The target is the bacterial copper homeostasis protein CutC homolog, possibly a single domain of it.

Target sequence: MRSPKRGGLTPSLGVLKSVRQRVTIPVHPIIRPRGGDFCYSDGEFAAILEDVRTVRELGFPGLVTGVLDVDGNVDMPRMEKIMAAAGPLAVTFHRAFDMCANPLYTLNNLAELGIARY

Starting nanobody, numbered sequentially along the chain: QVQLVETGGGLVQPGGSLKLSCAASGSISSFGLVGWYRQAPGKQRELVATMLSSGATYSEDSVKGRFTISRDNAKNTVYLQMNSLKPEDTAVYYCNARRLMNRENGYWGQGTQVTVSS

All structures and binding effects described here are inferred by computation, not observed in experiments.

## Variant 1: A56V

After A56V, the binder is predicted to bind tighter. Ala56, in the binder's CDR2, rests against Glu80 on a target helix, and valine keeps the same partner. The contacts alone do not explain the gain, but valine's two extra methyl groups may cover the hydrocarbon part of the glutamate side chain more fully. This variant becomes the template, the best design so far and the basis for further mutations.

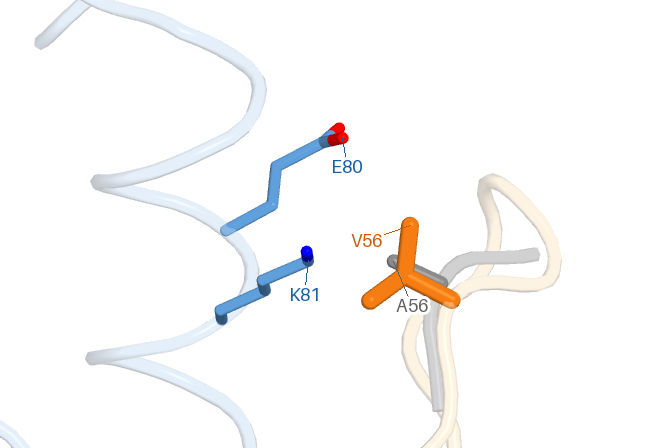
A56V beside target Glu80 and Lys81, with the old side chain in gray, the new one in orange and target residues in blue. Throughout, dashed lines are the polar contacts of just the one model drawn; only those that persist from model to model count as bonds in the text.

## Variant 2: V56H

As a result of V56H, much of the predicted affinity is lost. The template's Val56 sits against target Glu80, whereas the histidine variant cannot be placed reliably on the target. A polar imidazole ring may fit poorly in a spot that accepts the compact, nonpolar alanine and valine. Val56 stays.

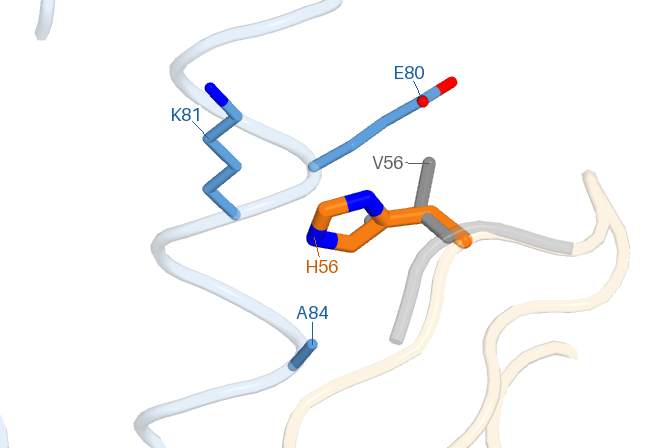
V56H with target Glu80, Lys81 and Ala84.

## Variant 3: S54D and R98E

With S54D and R98E, the modelled binder appears to bind far less tightly. In the template, Ser54 in CDR2 hydrogen-bonds to target Glu80. Arg98 in CDR3 hydrogen-bonds to the backbone of the target loop Gly87, Pro88 and Leu89, and also leans on Pro88.

The variant has no dependable binding mode. Aspartate would face a like charge in Glu80, and glutamate cannot donate hydrogen bonds to backbone carbonyls as arginine can. Either could account for the loss, and neither is kept.

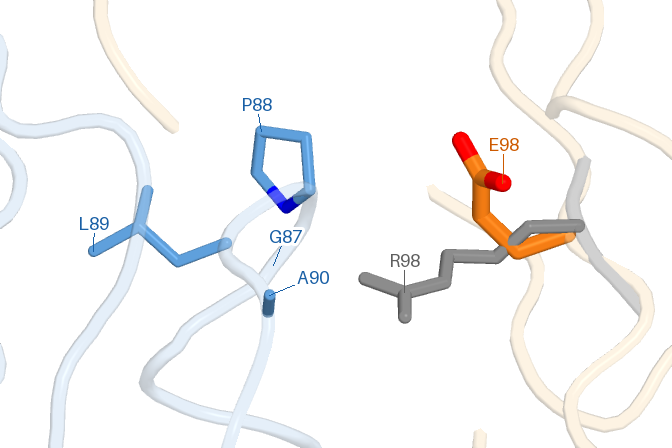
R98E, overlaid on the template's pose, with target Gly87, Pro88, Leu89 and Ala90.

## Variant 4: M101L

After M101L, the binder is expected to bind as before. Met101 in CDR3 only grazes target Ala111 and Gly114, and leucine does the same. Exchanging one hydrophobic side chain for another probably matters little when so little of it meets the target. Binder Arg103 picks up a contact with target Ala90, without evident benefit. The template is unchanged.

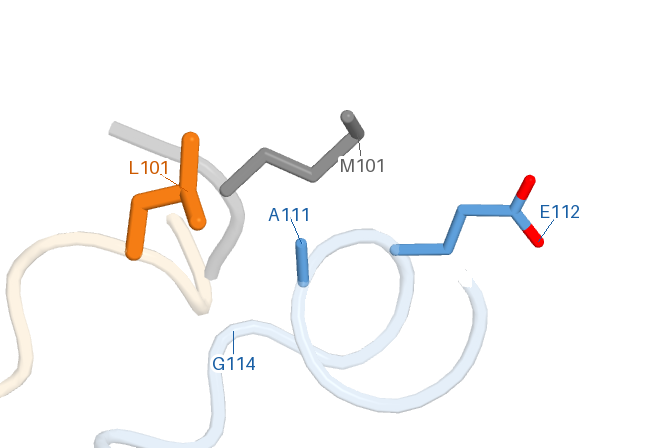
M101L near target Ala111, Glu112 and Gly114.

## Variant 5: Y58Q

As a result of Y58Q, predicted affinity falls sharply. Tyr58 in CDR2 lies over Ala84 and Ala85 of the target helix, and with glutamine the model finds no convincing arrangement of the complex. Neighboring alanines leave a low, nonpolar patch that a flat aromatic ring can cover well. A flexible, polar amide is presumably a poor substitute, so Tyr58 remains.

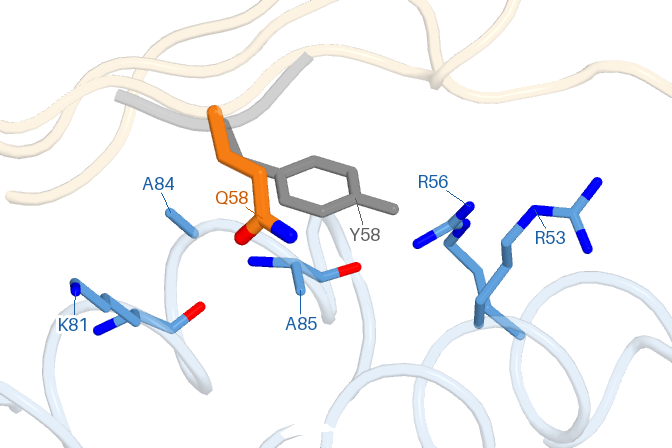
Y58Q, overlaid on the template's pose, with target Arg53, Arg56, Lys81, Ala84 and Ala85.

## Variant 6: L52V and R103P

With L52V and R103P, the binder is predicted to bind the target more tightly. Leu52 in CDR2 touches target Glu80 and Met83, and valine keeps both while adding Ala84. In CDR3, Arg103 lies against target Ala116, whereas proline meets Ala90.

The shorter valine may let CDR2 settle closer to the helix, and proline may stiffen CDR3, but their contributions cannot be separated. Both mutations enter the template.

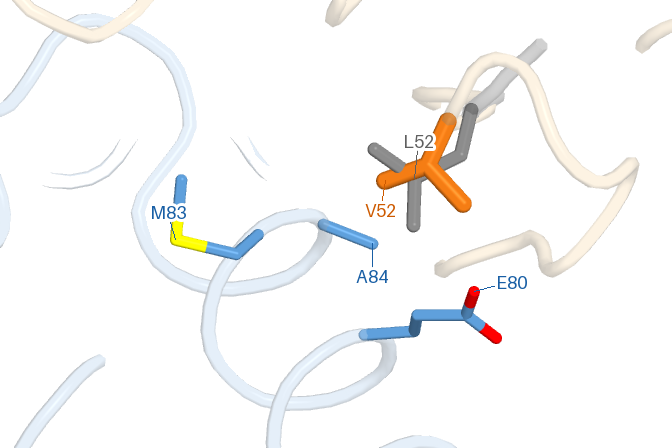
L52V with target Glu80, Met83 and Ala84.

## Variant 7: Y58W and R98F

After Y58W and R98F, the binder is expected to bind much more loosely. Tryptophan keeps Tyr58's contacts with target Ala84 and Ala85 and also reaches target Arg56. Phenylalanine still touches Pro88, but it cannot make Arg98's hydrogen bonds to the loop backbone.

Elsewhere, binder Tyr37 leaves target Pro88, binder Val52 leaves Glu80, and binder Glu60 loses its salt bridge to target Arg56. A new salt bridge from binder Asp61 to target Arg53 evidently does not compensate. The lost hydrogen bonds are a plausible cause, although the larger tryptophan could also disturb the fit. Both mutations are dropped.

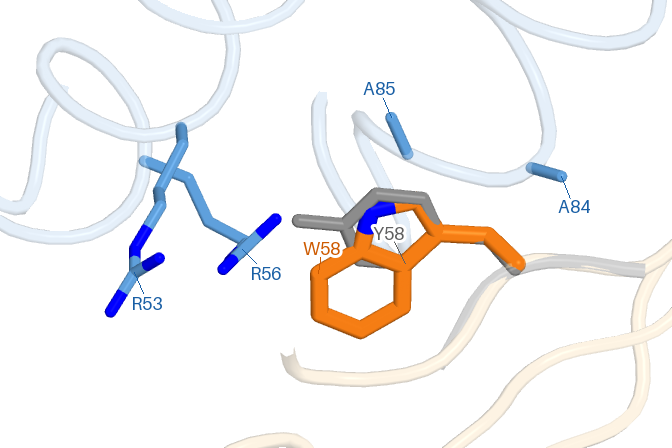
Y58W with target Arg53, Arg56, Ala84 and Ala85.

## Variant 8: V56K and R98I

As a result of V56K and R98I, a large share of the predicted affinity is lost. In this template, Val56 touches both Glu80 and Lys81 of the target, while Arg98 holds the Gly87 to Leu89 backbone. The variant's position on the target is uncertain.

Lysine might pair with Glu80, but it would also bring positive charge close to Lys81. Isoleucine has no side-chain donors to offer the loop. Either change may be responsible, and the template keeps Val56 and Arg98.

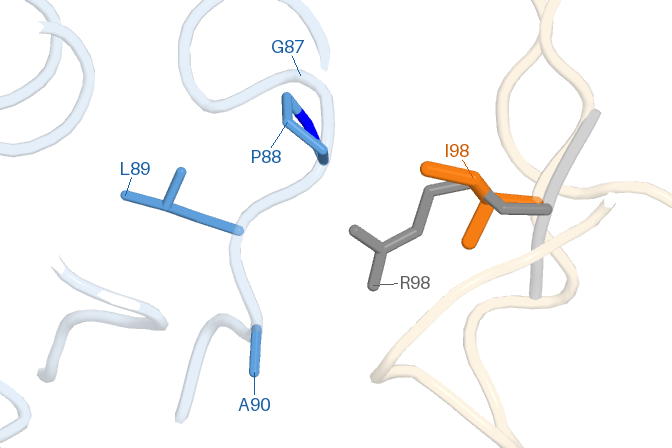
R98I, overlaid on the template's pose, with target Gly87, Pro88, Leu89 and Ala90.

## Variant 9: T50D and Y58I

With T50D and Y58I, the modelled binder appears to hold the target far more weakly. Both mutations are in CDR2 and face target Ala84. Thr50 touches that residue and hydrogen-bonds to its backbone, while Tyr58 covers it along with Ala85.

No trustworthy complex emerges for the variant. Aspartate would replace a hydroxyl donor with a charge that is costly to bury, and isoleucine, though hydrophobic, lacks the ring's broad face. The two effects cannot be told apart, and neither mutation is retained.

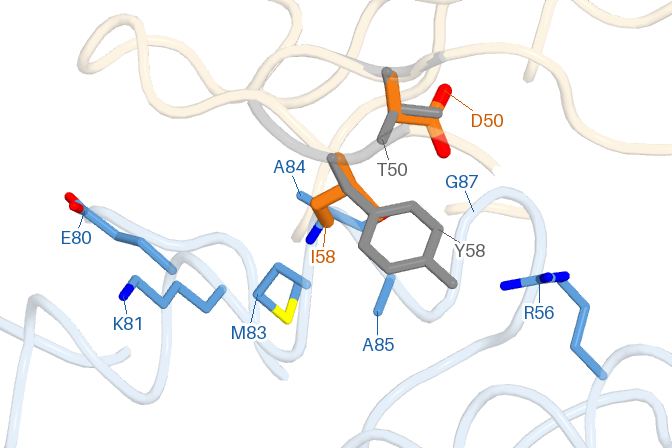
Y58I and T50D, overlaid on the template's pose, with target Arg56, Glu80, Lys81, Met83, Ala84, Ala85 and Gly87.

## Variant 10: M101R and P103L

After M101R and P103L, the binder is predicted to bind about as well as before. In the current template, Met101 makes a backbone-to-backbone hydrogen bond with target Gly114 and touches target Arg117. Arginine merely brushes Gly114. At position 103, proline's contact with target Ala90 gives way to leucine's with Ala116.

This stretch of CDR3 seems able to trade contacts at little cost, though opposing effects could also cancel. The template stays as it is.

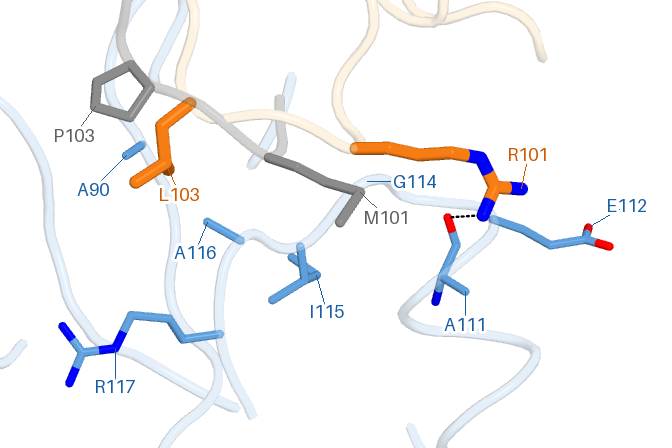
M101R and P103L with target Ala90, Ala111, Glu112 and Gly114 through Arg117.

## Variant 11: V56H

As a result of V56H, now made on the template carrying Val52 and Pro103, predicted affinity again drops steeply. Valine's contacts with target Glu80 and Lys81 give way to a complex that cannot be modelled with confidence. The same result in two backgrounds suggests a local mismatch between histidine and this part of the helix. Val56 is kept.

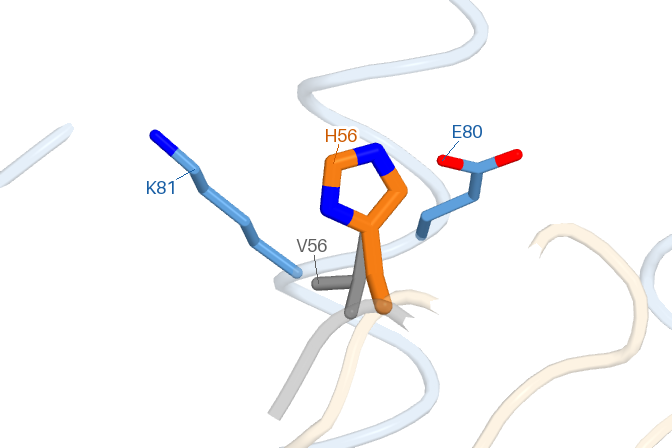
V56H beside target Glu80 and Lys81.

## Variant 12: V52M and M101R

With V52M and M101R, the binder is predicted to bind more tightly. Methionine at 52 keeps valine's contacts with target Glu80 and Met83 but gives up Ala84. Arginine at 101 loses the backbone hydrogen bond to Gly114 and the contact with Arg117, and only skims target Ala111 and Gly114. Binder Pro103 also leaves Ala90.

These losses do not explain an improvement. A flexible methionine may mold itself better to the helix. M101R brought no gain alongside P103L, which hints at position 52, but neither mutation is tested alone. Both join the template.

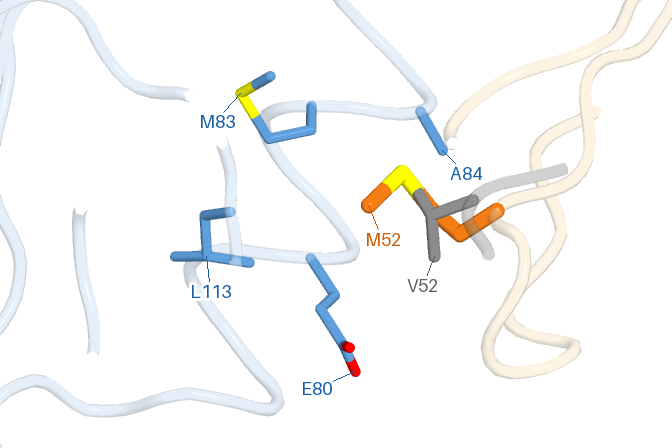
V52M with target Glu80, Met83, Ala84 and Leu113.

## Variant 13: L33I and Y58P

After L33I and Y58P, the binder is expected to bind far more loosely. Leu33 in CDR1 sits against target Ala84 and Gly87, where the helix runs into the loop, and Tyr58 covers Ala84 and Ala85. The variant finds no well-defined place on the target.

Proline removes the aromatic ring and may distort the binder's backbone. Isoleucine branches closer to the backbone than leucine and may fit differently, but its own effect is unknown. The template is unchanged.

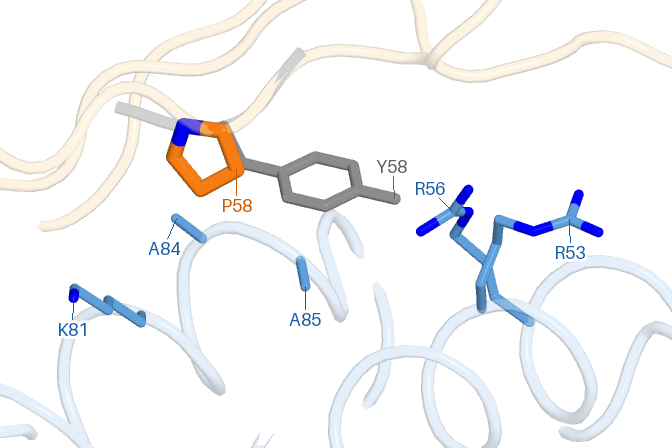
Y58P, overlaid on the template's pose, with target Arg53, Arg56, Lys81, Ala84 and Ala85.

## Variant 14: P103R

As a result of P103R, predicted affinity is essentially neither gained nor lost. Pro103 has no persistent target contact in this template. Arginine, the starting residue, hydrogen-bonds to the backbone of target Val91 and Gly114 and lies against Gly114 and Ala116. Binder Leu100 also gains a contact with Met83, while Arg98 loses its hydrogen bond to Pro88.

Extra contacts need not add up to a gain. Here they may be offset by that lost bond or by the cost of immobilizing a long side chain. Pro103 stays.

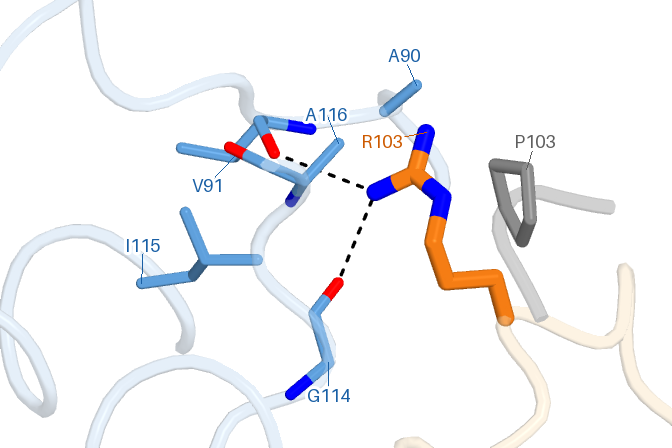
P103R with target Ala90, Val91, Gly114, Ile115 and Ala116.

## Variant 15: T50H and V56N

With T50H and V56N, the modelled binder appears to bind much less tightly. Thr50 in the template touches target Ala84 and hydrogen-bonds to its backbone, and Val56 meets Glu80 and Lys81. The variant yields no reliable complex. Histidine may be too bulky for threonine's place, while asparagine puts a polar amide where nonpolar valine sat. Either could be the cause, and both are discarded.

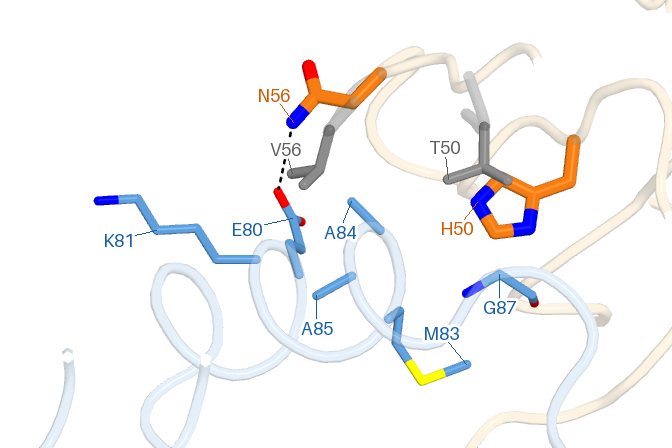
T50H and V56N with target Glu80, Lys81, Met83, Ala84, Ala85 and Gly87.

## Variant 16: L33N

After L33N, the binder is predicted to bind more loosely. Asparagine gives up leucine's contacts with target Ala84 and Gly87 and makes only glancing contact with Leu113. Although similar in size to leucine, it is polar and probably suits this nonpolar spot less well.

Other contacts shift too. Binder Met52 trades Glu80 for Ala84, and Pro103 reaches Gly114. In the framework, Gln44 loses its hydrogen bond to the backbone of target Glu57, while Asp61 is no longer close to the like charge of target Glu50. Leu33 is retained.

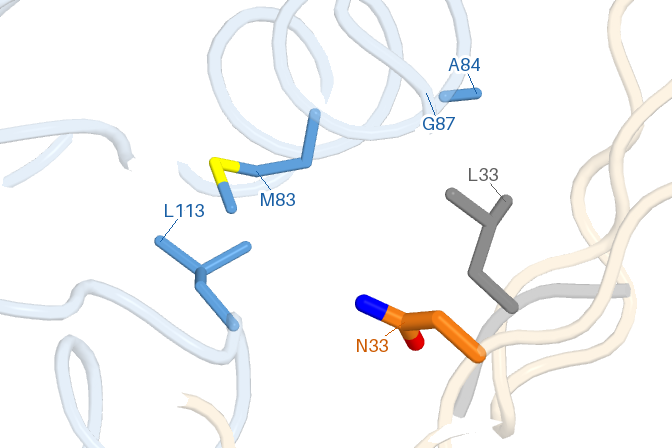
L33N with target Met83, Ala84, Gly87 and Leu113.

## Variant 17: L33Y

As a result of L33Y, predicted affinity is greatly reduced. Tyrosine keeps leucine's contact with target Gly87 but not with Ala84. Binder Thr50 no longer nestles against Ala84, Met52 again moves from Glu80 to Ala84, and Gln44 loses its hydrogen bond to Glu57. The large ring may push neighboring residues out of place. Together with L33N, this suggests that position 33 needs both moderate size and nonpolar character. The template keeps leucine.

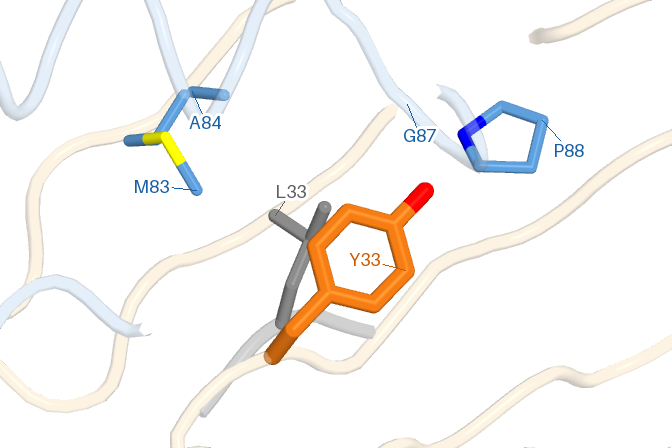
L33Y with target Met83, Ala84, Gly87 and Pro88.

## What the target wants from a binder

The best design is variant 12, which differs from the start by L52M, A56V, M101R and R103P. It is predicted to bind far better than the starting nanobody, with moderate confidence in the modelled interface.

Final sequence: QVQLVETGGGLVQPGGSLKLSCAASGSISSFGLVGWYRQAPGKQRELVATMMSSGVTYSEDSVKGRFTISRDNAKNTVYLQMNSLKPEDTAVYYCNARRLRNPENGYWGQGTQVTVSS

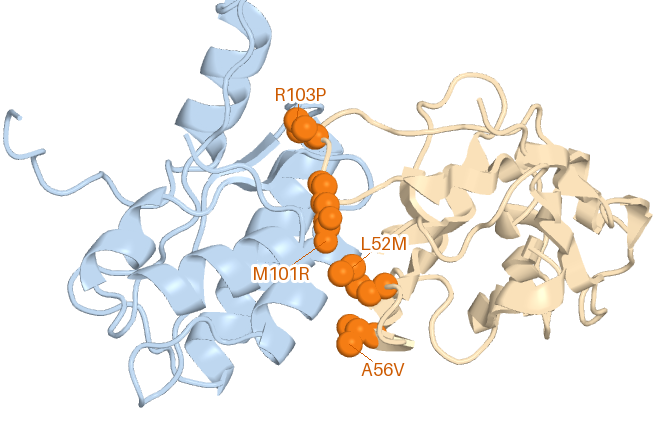
The final complex, with the target in pale blue, the binder in pale orange and the side chains that differ from the start as orange spheres.

The predictions favor close, mostly nonpolar coverage of the target helix from Glu80 to Ala85. On the binder, that means leucine at 33, methionine or valine at 52, compact valine at 56 and tyrosine at 58. Single mutations give the clearest warnings: avoid asparagine or tyrosine at 33, histidine at 56 and glutamine at 58.

The favored designs also keep well-placed hydrogen-bond donors: Thr50 for the Ala84 backbone, Ser54 for Glu80 and Arg98 for the Gly87 to Leu89 backbone. Acidic replacements at these positions, and hydrophobic ones at 98, all occur in much poorer variants, though always alongside a second mutation.

Around this core, binder Tyr37 meets target Pro88, Leu47 and Glu60 meet target Arg56, and Leu100 meets Leu113 and Gly114, but none is tested by mutation. Binder positions 101 and 103 accept both nonpolar and positively charged side chains. The predictions leave room for variation there, provided the fit against the helix and the adjoining loop is preserved.